Reading an antibody interface with HlyU

The binder covers a patch of the transcriptional activator HlyU, from Alphaproteobacteria, where a helix lies beside a loop. Both offer a mixture of charged and aromatic side chains.

Target sequence: MSFWKTLFGGKSAAHSTAAKTSPPEAYNGFTIRAAPFKADAQYQAAGFIEKEIAGVRKEHHFIRADFFASYDDAVTFSLTKARQIIDLQGDRVFD

Starting antibody Fv: VH: QVQLVQSGAEVKKPGASVKVSCKAFGYTFTDDDIHWVRQAPGQGLEWVGWIFPLIGATNYAQKFQGRVTMTRDTSISTAYMELSRLRSDDTAVYYCAREDVISIASSIWGQGTMVTVSS VL: DIQMTQSPSSVSASVGDRVTIACRASESISNSLNWYQQRPGKAPQLLIYAASRLQSGVPSRFSGSGSGTDFTLTINSLQPEDFATYYCQQVYLYPLTFGGGTKLEIK

This is the structural model for those sequences.
Amino acid sequence: MSFWKTLFGGKSAAHSTAAKTSPPEAYNGFTIRAAPFKADAQYQAAGFIEKEIAGVRKEHHFIRADFFASYDDAVTFSLTKARQIIDLQGDRVFD
Amino acid sequence: QVQLVQSGAEVKKPGASVKVSCKAFGYTFTDDDIHWVRQAPGQGLEWVGWIFPLIGATNYAQKFQGRVTMTRDTSISTAYMELSRLRSDDTAVYYCAREDVISIASSIWGQGTMVTVSS
Amino acid sequence: DIQMTQSPSSVSASVGDRVTIACRASESISNSLNWYQQRPGKAPQLLIYAASRLQSGVPSRFSGSGSGTDFTLTINSLQPEDFATYYCQQVYLYPLTFGGGTKLEIK
């Protein structure tokens, strides 16, 4: 198994290799990334929330029904929602 | 303590425009989507669109494309909906509502603004 | 667009009754469905989100069920304050769409 598969995990690595992801950002002990994807002529908001808990990498993937003409707007929206989710749920986001 | 307060009732003639305001209190205005929903007298609810106040990004239902503009002023925590080229079938109560990030539901609603379009 | 069909359009019931309201989506929306209550002359209020989750402050006599295309709102032991119109809403895909409403009348 390659180092990259171990480091990113399956789902996270797959979305990273699909391109059009934001750089990882640290937030309150989590790592967040926007991962909008093209849907017709627009970008659908999506992202990842990740954290290592007790040596285990946890990942939450979210997809929103929010579409943007601009990739940068979809990234901003997705990261804003990731931060809000973390603020409200903390580690329970992985339940 | 969290609430949305809308501007007062409007009476307009066909062909005019109306701009409804929605002022937010008690939360961080820029972070939550504001949806606009209308209700014609005796009728059901109809989604008009939304605005993401942080960056001003919008999404409109196709039937309103070209006639509706949603804006905001973050310095006074206020969202706006402007509807142009009014017709009699635009007569409705117009609501603003704040989307809750977890439930993805309109958990806080303004009191509504009646817009009457008559010749 | 995803069309939401509510049934019945109106229902008459007595205090203490169990009332069931149906909502059907024209295509699968997973559990992305909300229920709202609207009393006469008032703004809608959120009752249920994610098909089955009770909003804070909503009495436990309200419950929601379903996923995919078929959803149900149930009111156990109907109370006088439950006289209102009920709307489902899909939040799966834009444009967001509401059901046509169900008016609940007390006999």

Binder residues are marked VH or VL and numbered sequentially along each chain; unmarked residues are the target's. All structures and changes in binding here are computed, with none measured at the bench. Each mutant is compared with the baseline, the best design so far.

Problem: VL Tyr94 rests against Ala65 and Asp66 and hydrogen-bonds to the latter. What does phenylalanine in its place do?

Solution: It brings a large predicted gain and becomes the baseline. The ring also reaches Phe67, its backbone hydrogen-bonds to that of Ala65, and VH Trp50 now bonds to Asp66. Losing the hydroxyl may let the residue settle better against the loop.

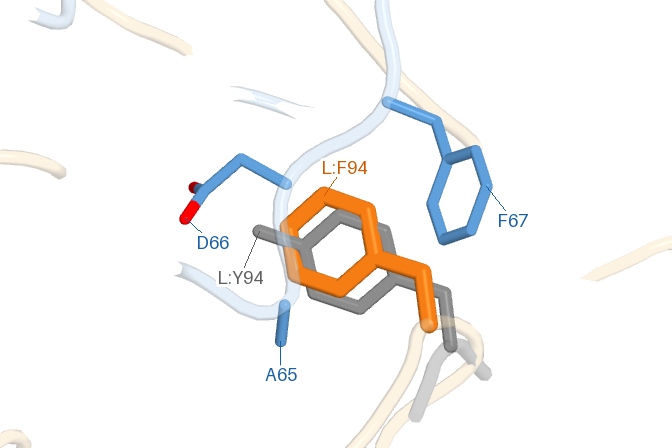
Phenylalanine (orange) in place of VL Tyr94 (gray), with the target's Ala65, Asp66 and Phe67 in blue. In every panel, a dashed line is a polar contact in that particular model; some don't hold up in repeat predictions, and the text doesn't count them.

Problem: VH Asp32 hydrogen-bonds to Gln84. How does tyrosine fare in its place?

Solution: The mutant comes out behind in the prediction. Tyrosine only grazes Lys81 and Gln84, and the side-chain hydrogen bond is gone. A short acid probably suits this polar, positively charged spot better.

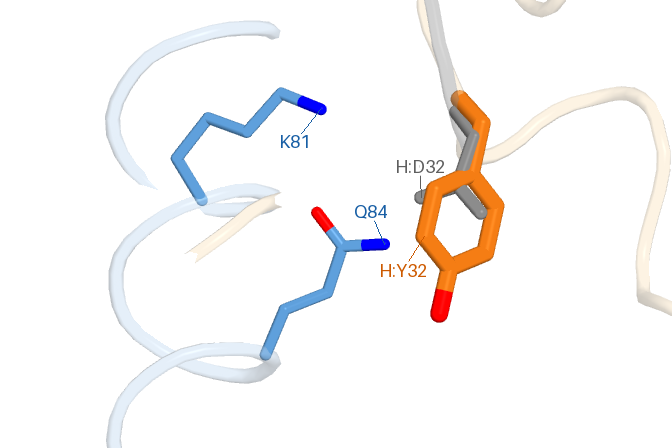
Tyrosine in place of VH Asp32, with Lys81 and Gln84.

Problem: VH Ile102 lies against Ile85, Leu88 and Gln89. What follows from glutamine in its place?

Solution: A large predicted loss follows. No reliable binding arrangement emerges, so the new contacts are unknown, but a polar amide seems a poor match for this largely greasy stretch of helix.

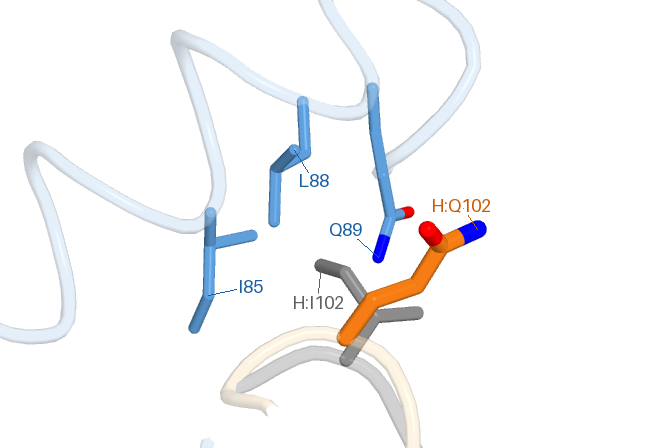
Glutamine in place of VH Ile102, with Ile85, Leu88 and Gln89.

Problem: VH Leu54 just brushes Thr76 and Thr80. What if phenylalanine takes its place?

Solution: The design falls far behind in the prediction. The ring does settle against Thr76, while VH Asp31 leaves Thr80 and gains a backbone hydrogen bond to Gln84. These modest shifts do not explain the loss.

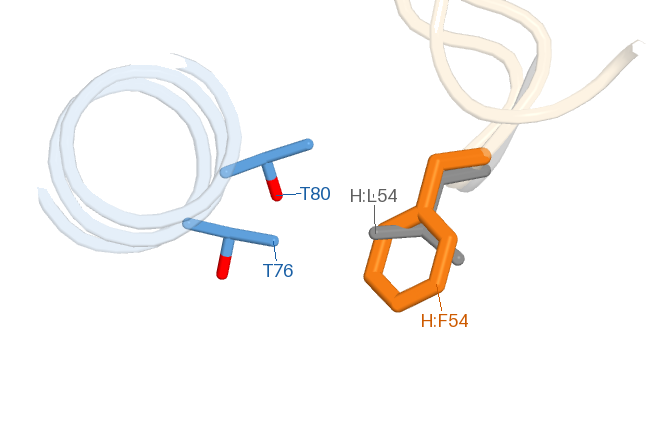
Phenylalanine in place of VH Leu54, with Thr76 and Thr80.

Problem: VH Phe52 presses on Phe77 and Thr80. How does methionine serve in its place?

Solution: The predicted loss is large, and the binder cannot be placed with confidence. Methionine is also hydrophobic, so the rigid, flat ring may be what matters beside Phe77.

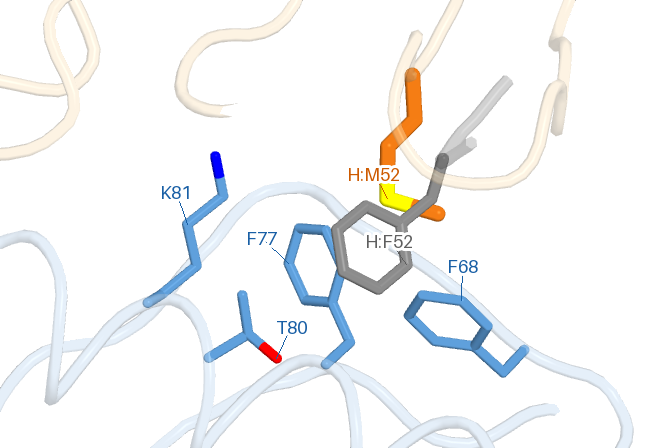
Methionine in place of VH Phe52, with Phe68, Phe77, Thr80 and Lys81.

Problem: VH Val101 contacts Lys81 and Gln84, while VL Val91 hardly reaches Ala65. What happens with arginine in place of the first and serine in place of the second?

Solution: The pair comes out far behind in the prediction, with no dependable model of the complex. Arginine near Arg64 and Lys81 could be repelled, but neither swap is tested alone.

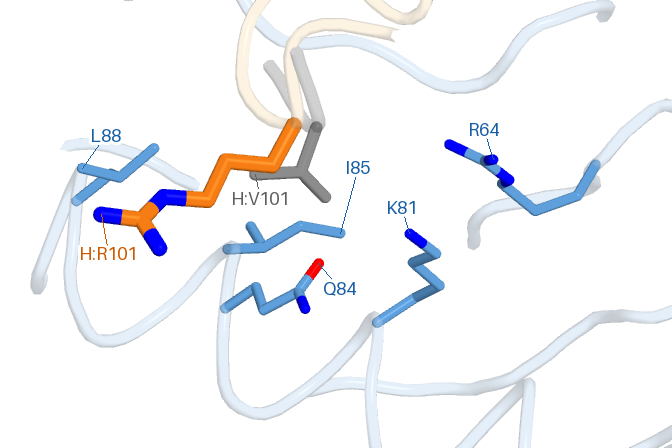
Arginine in place of VH Val101, with Arg64, Lys81 and Gln84.

Problem: VL Phe94 touches Ala65, Asp66 and Phe67, with a backbone hydrogen bond to Ala65. What does glutamine in its place do?

Solution: It comes out ahead in the prediction and is carried forward. Glutamine keeps the Phe67 contact and hydrogen-bonds to the Ala65 backbone. Elsewhere, the Lys81 salt bridge passes from VH Asp33 to VH Asp32. A ring appears unnecessary here, and a flexible amide may fit the loop's backbone better.

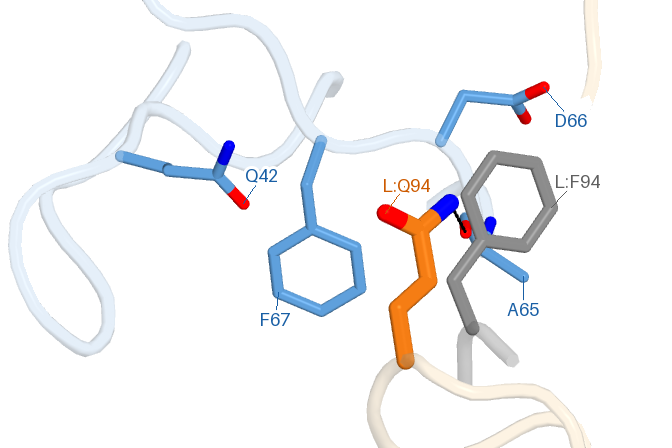
Glutamine in place of VL Phe94, with Gln42, Ala65, Asp66 and Phe67.

Problem: VH Asp33 touches Phe77 and sits near Asp66; VL Tyr92 skims Gln44 and Phe67. What comes of asparagine in place of VH Asp33 together with glycine in place of VL Tyr92?

Solution: The result is a predicted gain, and both swaps join the baseline. VH Asn33 still touches Phe77 and hydrogen-bonds to Asp66, while VL Gly92 only grazes Phe67. Trading repulsion between acids for a hydrogen bond is a plausible cause, though the two swaps' effects cannot be separated.

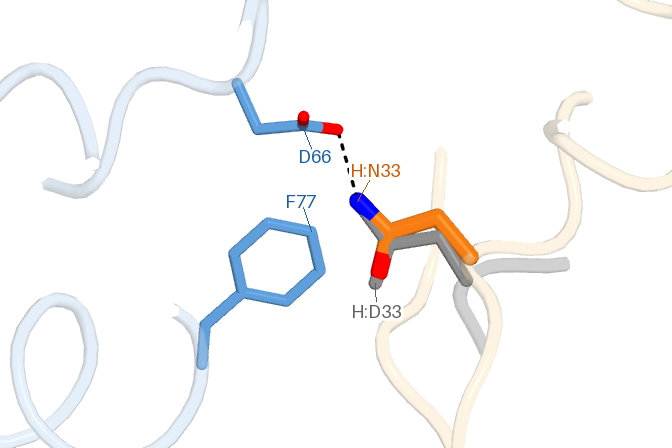
Asparagine in place of VH Asp33, with Asp66 and Phe77.

Problem: VH Asp31 contacts Thr80, and its backbone hydrogen-bonds to Lys81. How does tyrosine do in its place?

Solution: The prediction is about level, so the baseline stays. Tyrosine keeps both interactions and adds contact with Gln84. A bond made through the backbone probably depends little on the side chain.

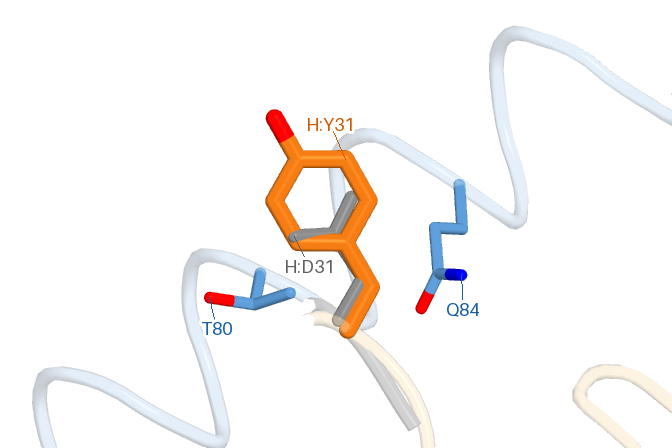
Tyrosine in place of VH Asp31, with Thr80 and Gln84.

Problem: VH Val101 now sits against Gln84, Ile85 and Leu88, its backbone bonded to Arg64. What is the effect of glutamine in its place?

Solution: The effect is a predicted loss. The backbone bond survives, but the Ile85 contact disappears and neighbouring binder residues shift their contacts. Compact, nonpolar valine likely fits the helix more snugly.

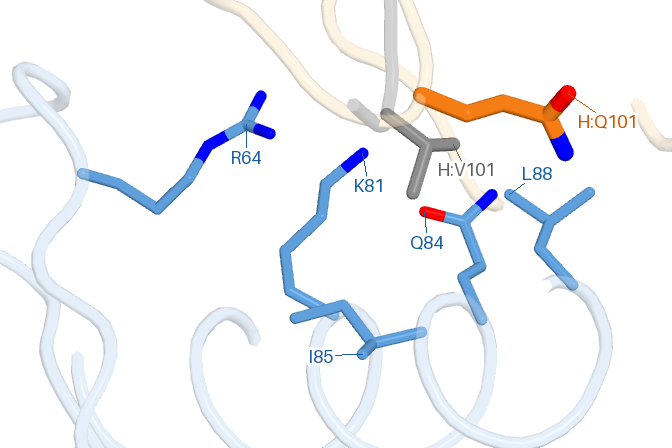
Glutamine in place of VH Val101, with Arg64, Gln84, Ile85 and Leu88.

Problem: VH Ile55 leans on Asp73 and Thr76. What if asparagine stands in its place?

Solution: The prediction is roughly a tie, and isoleucine remains. Asparagine exchanges the packing for a hydrogen bond to Asp73, perhaps an even trade on this polar part of the helix.

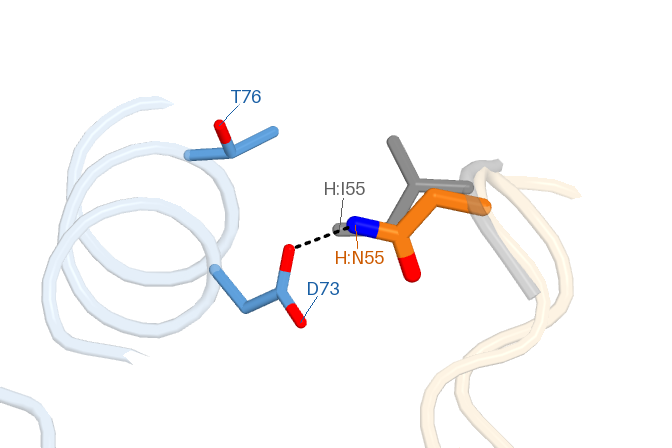
Asparagine in place of VH Ile55, with Asp73 and Thr76.

Problem: VH Ile104 rests on Arg64. How does valine in its place compare?

Solution: Predicted binding is essentially unchanged, and the swap is not kept. Valine still reaches Arg64, suggesting that isoleucine's extra carbon adds little.

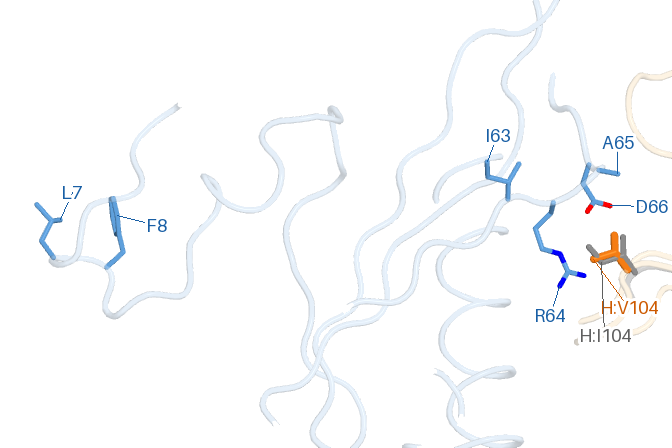
Valine in place of VH Ile104, with Ile63, Arg64, Ala65 and Asp66.

Problem: VH Ser103 has no consistent contact with the target. What does arginine in its place do?

Solution: This mutant comes out behind in the prediction. Arginine finds no steady partner either. VH Ile102 gains contact with Ile85 and VH Ala57 loses Asp73, but these changes offer no clear explanation.

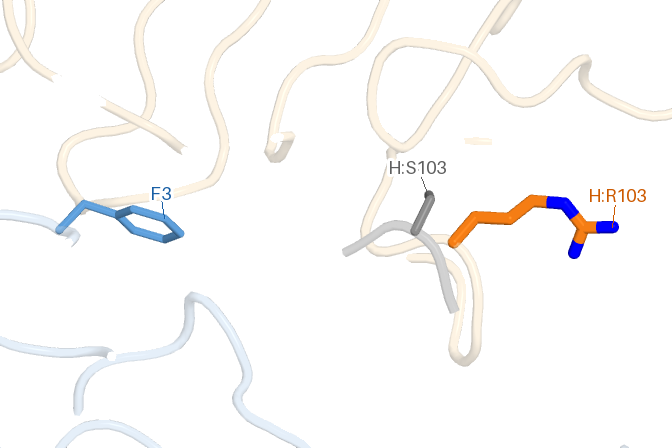
Arginine in place of VH Ser103, with the target's Phe3.

Problem: VH Ala57 touches Phe68 and Asp73, and VL Gln94 touches Phe67. What happens with leucine in place of the alanine and tyrosine in place of the glutamine?

Solution: Together they give a large predicted loss and leave the binder's position uncertain. Tyrosine has already ranked below phenylalanine and glutamine at this site, and leucine may crowd a tight space, but the blame cannot be apportioned.

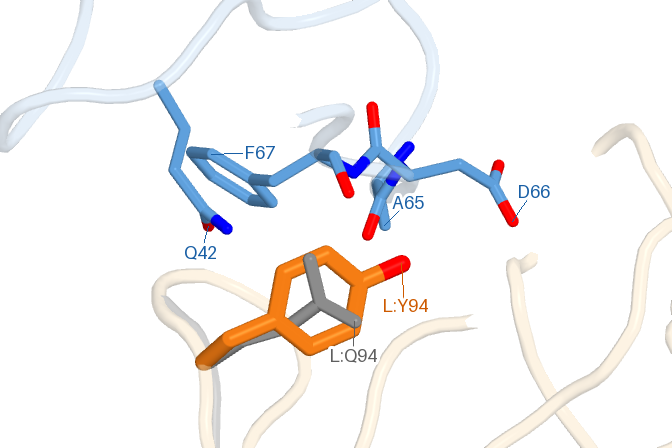
Tyrosine in place of VL Gln94, laid onto the baseline's pose, with Gln42, Ala65, Asp66 and Phe67.

Problem: VH Asp31 meets Thr80 and Lys81, while VH Trp50 covers Asp66, Phe67 and Phe68. What results from asparagine in place of VH Asp31 and phenylalanine in place of VH Trp50?

Solution: The prediction hardly moves, and the baseline stands. VH Asn31 keeps the old contacts and adds Gln84; VH Phe50 holds Asp66 and Phe68 but loses Phe67. Both swaps may be tolerated, or their effects may cancel.

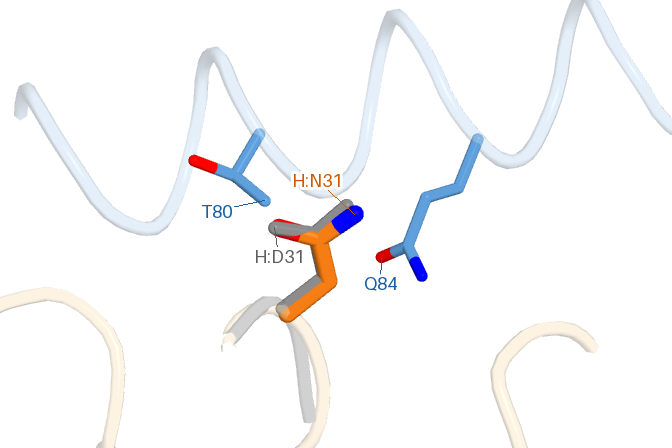
Asparagine in place of VH Asp31, with Thr80 and Gln84.

The best design overall has asparagine in place of VH Asp33, glycine in place of VL Tyr92 and glutamine in place of VL Tyr94. It comes out far ahead of the start in the prediction, with a confidently modelled interface.

Its sequence: VH: QVQLVQSGAEVKKPGASVKVSCKAFGYTFTDDNIHWVRQAPGQGLEWVGWIFPLIGATNYAQKFQGRVTMTRDTSISTAYMELSRLRSDDTAVYYCAREDVISIASSIWGQGTMVTVSS VL: DIQMTQSPSSVSASVGDRVTIACRASESISNSLNWYQQRPGKAPQLLIYAASRLQSGVPSRFSGSGSGTDFTLTINSLQPEDFATYYCQQVGLQPLTFGGGTKLEIK

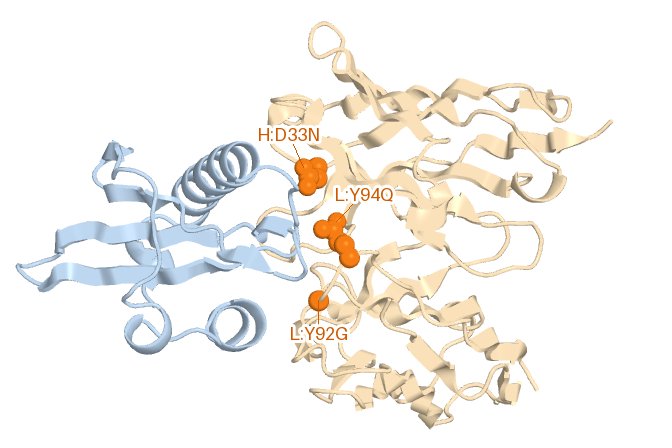
The whole final complex, with the target pale blue, the binder pale orange and side chains that differ from the start as orange spheres.

Along the target's helix, the predictions favor nonpolar side chains: VH Val101 and VH Ile102 around Ile85 and Leu88, and the aromatic VH Phe52 against Phe77. They also favor a short acid, VH Asp32, beside Lys81 and Gln84.

Along the loop, they favor an amide, VL Gln94, next to Phe67, and neutral VH Asn33 facing Asp66, although the latter is tested only alongside VL Gly92. The ring of VH Trp50 covers this loop, and VH Glu99, never varied, forms a salt bridge with Arg64.

VH positions 31, 55 and 104 accept the swaps tried with little predicted change. The predictions argue against long polar residues at VH 101 and 102, losing the ring at VH 52, arginine at VH 103, phenylalanine at VH 54, and tyrosine at VH 32 or VL 94.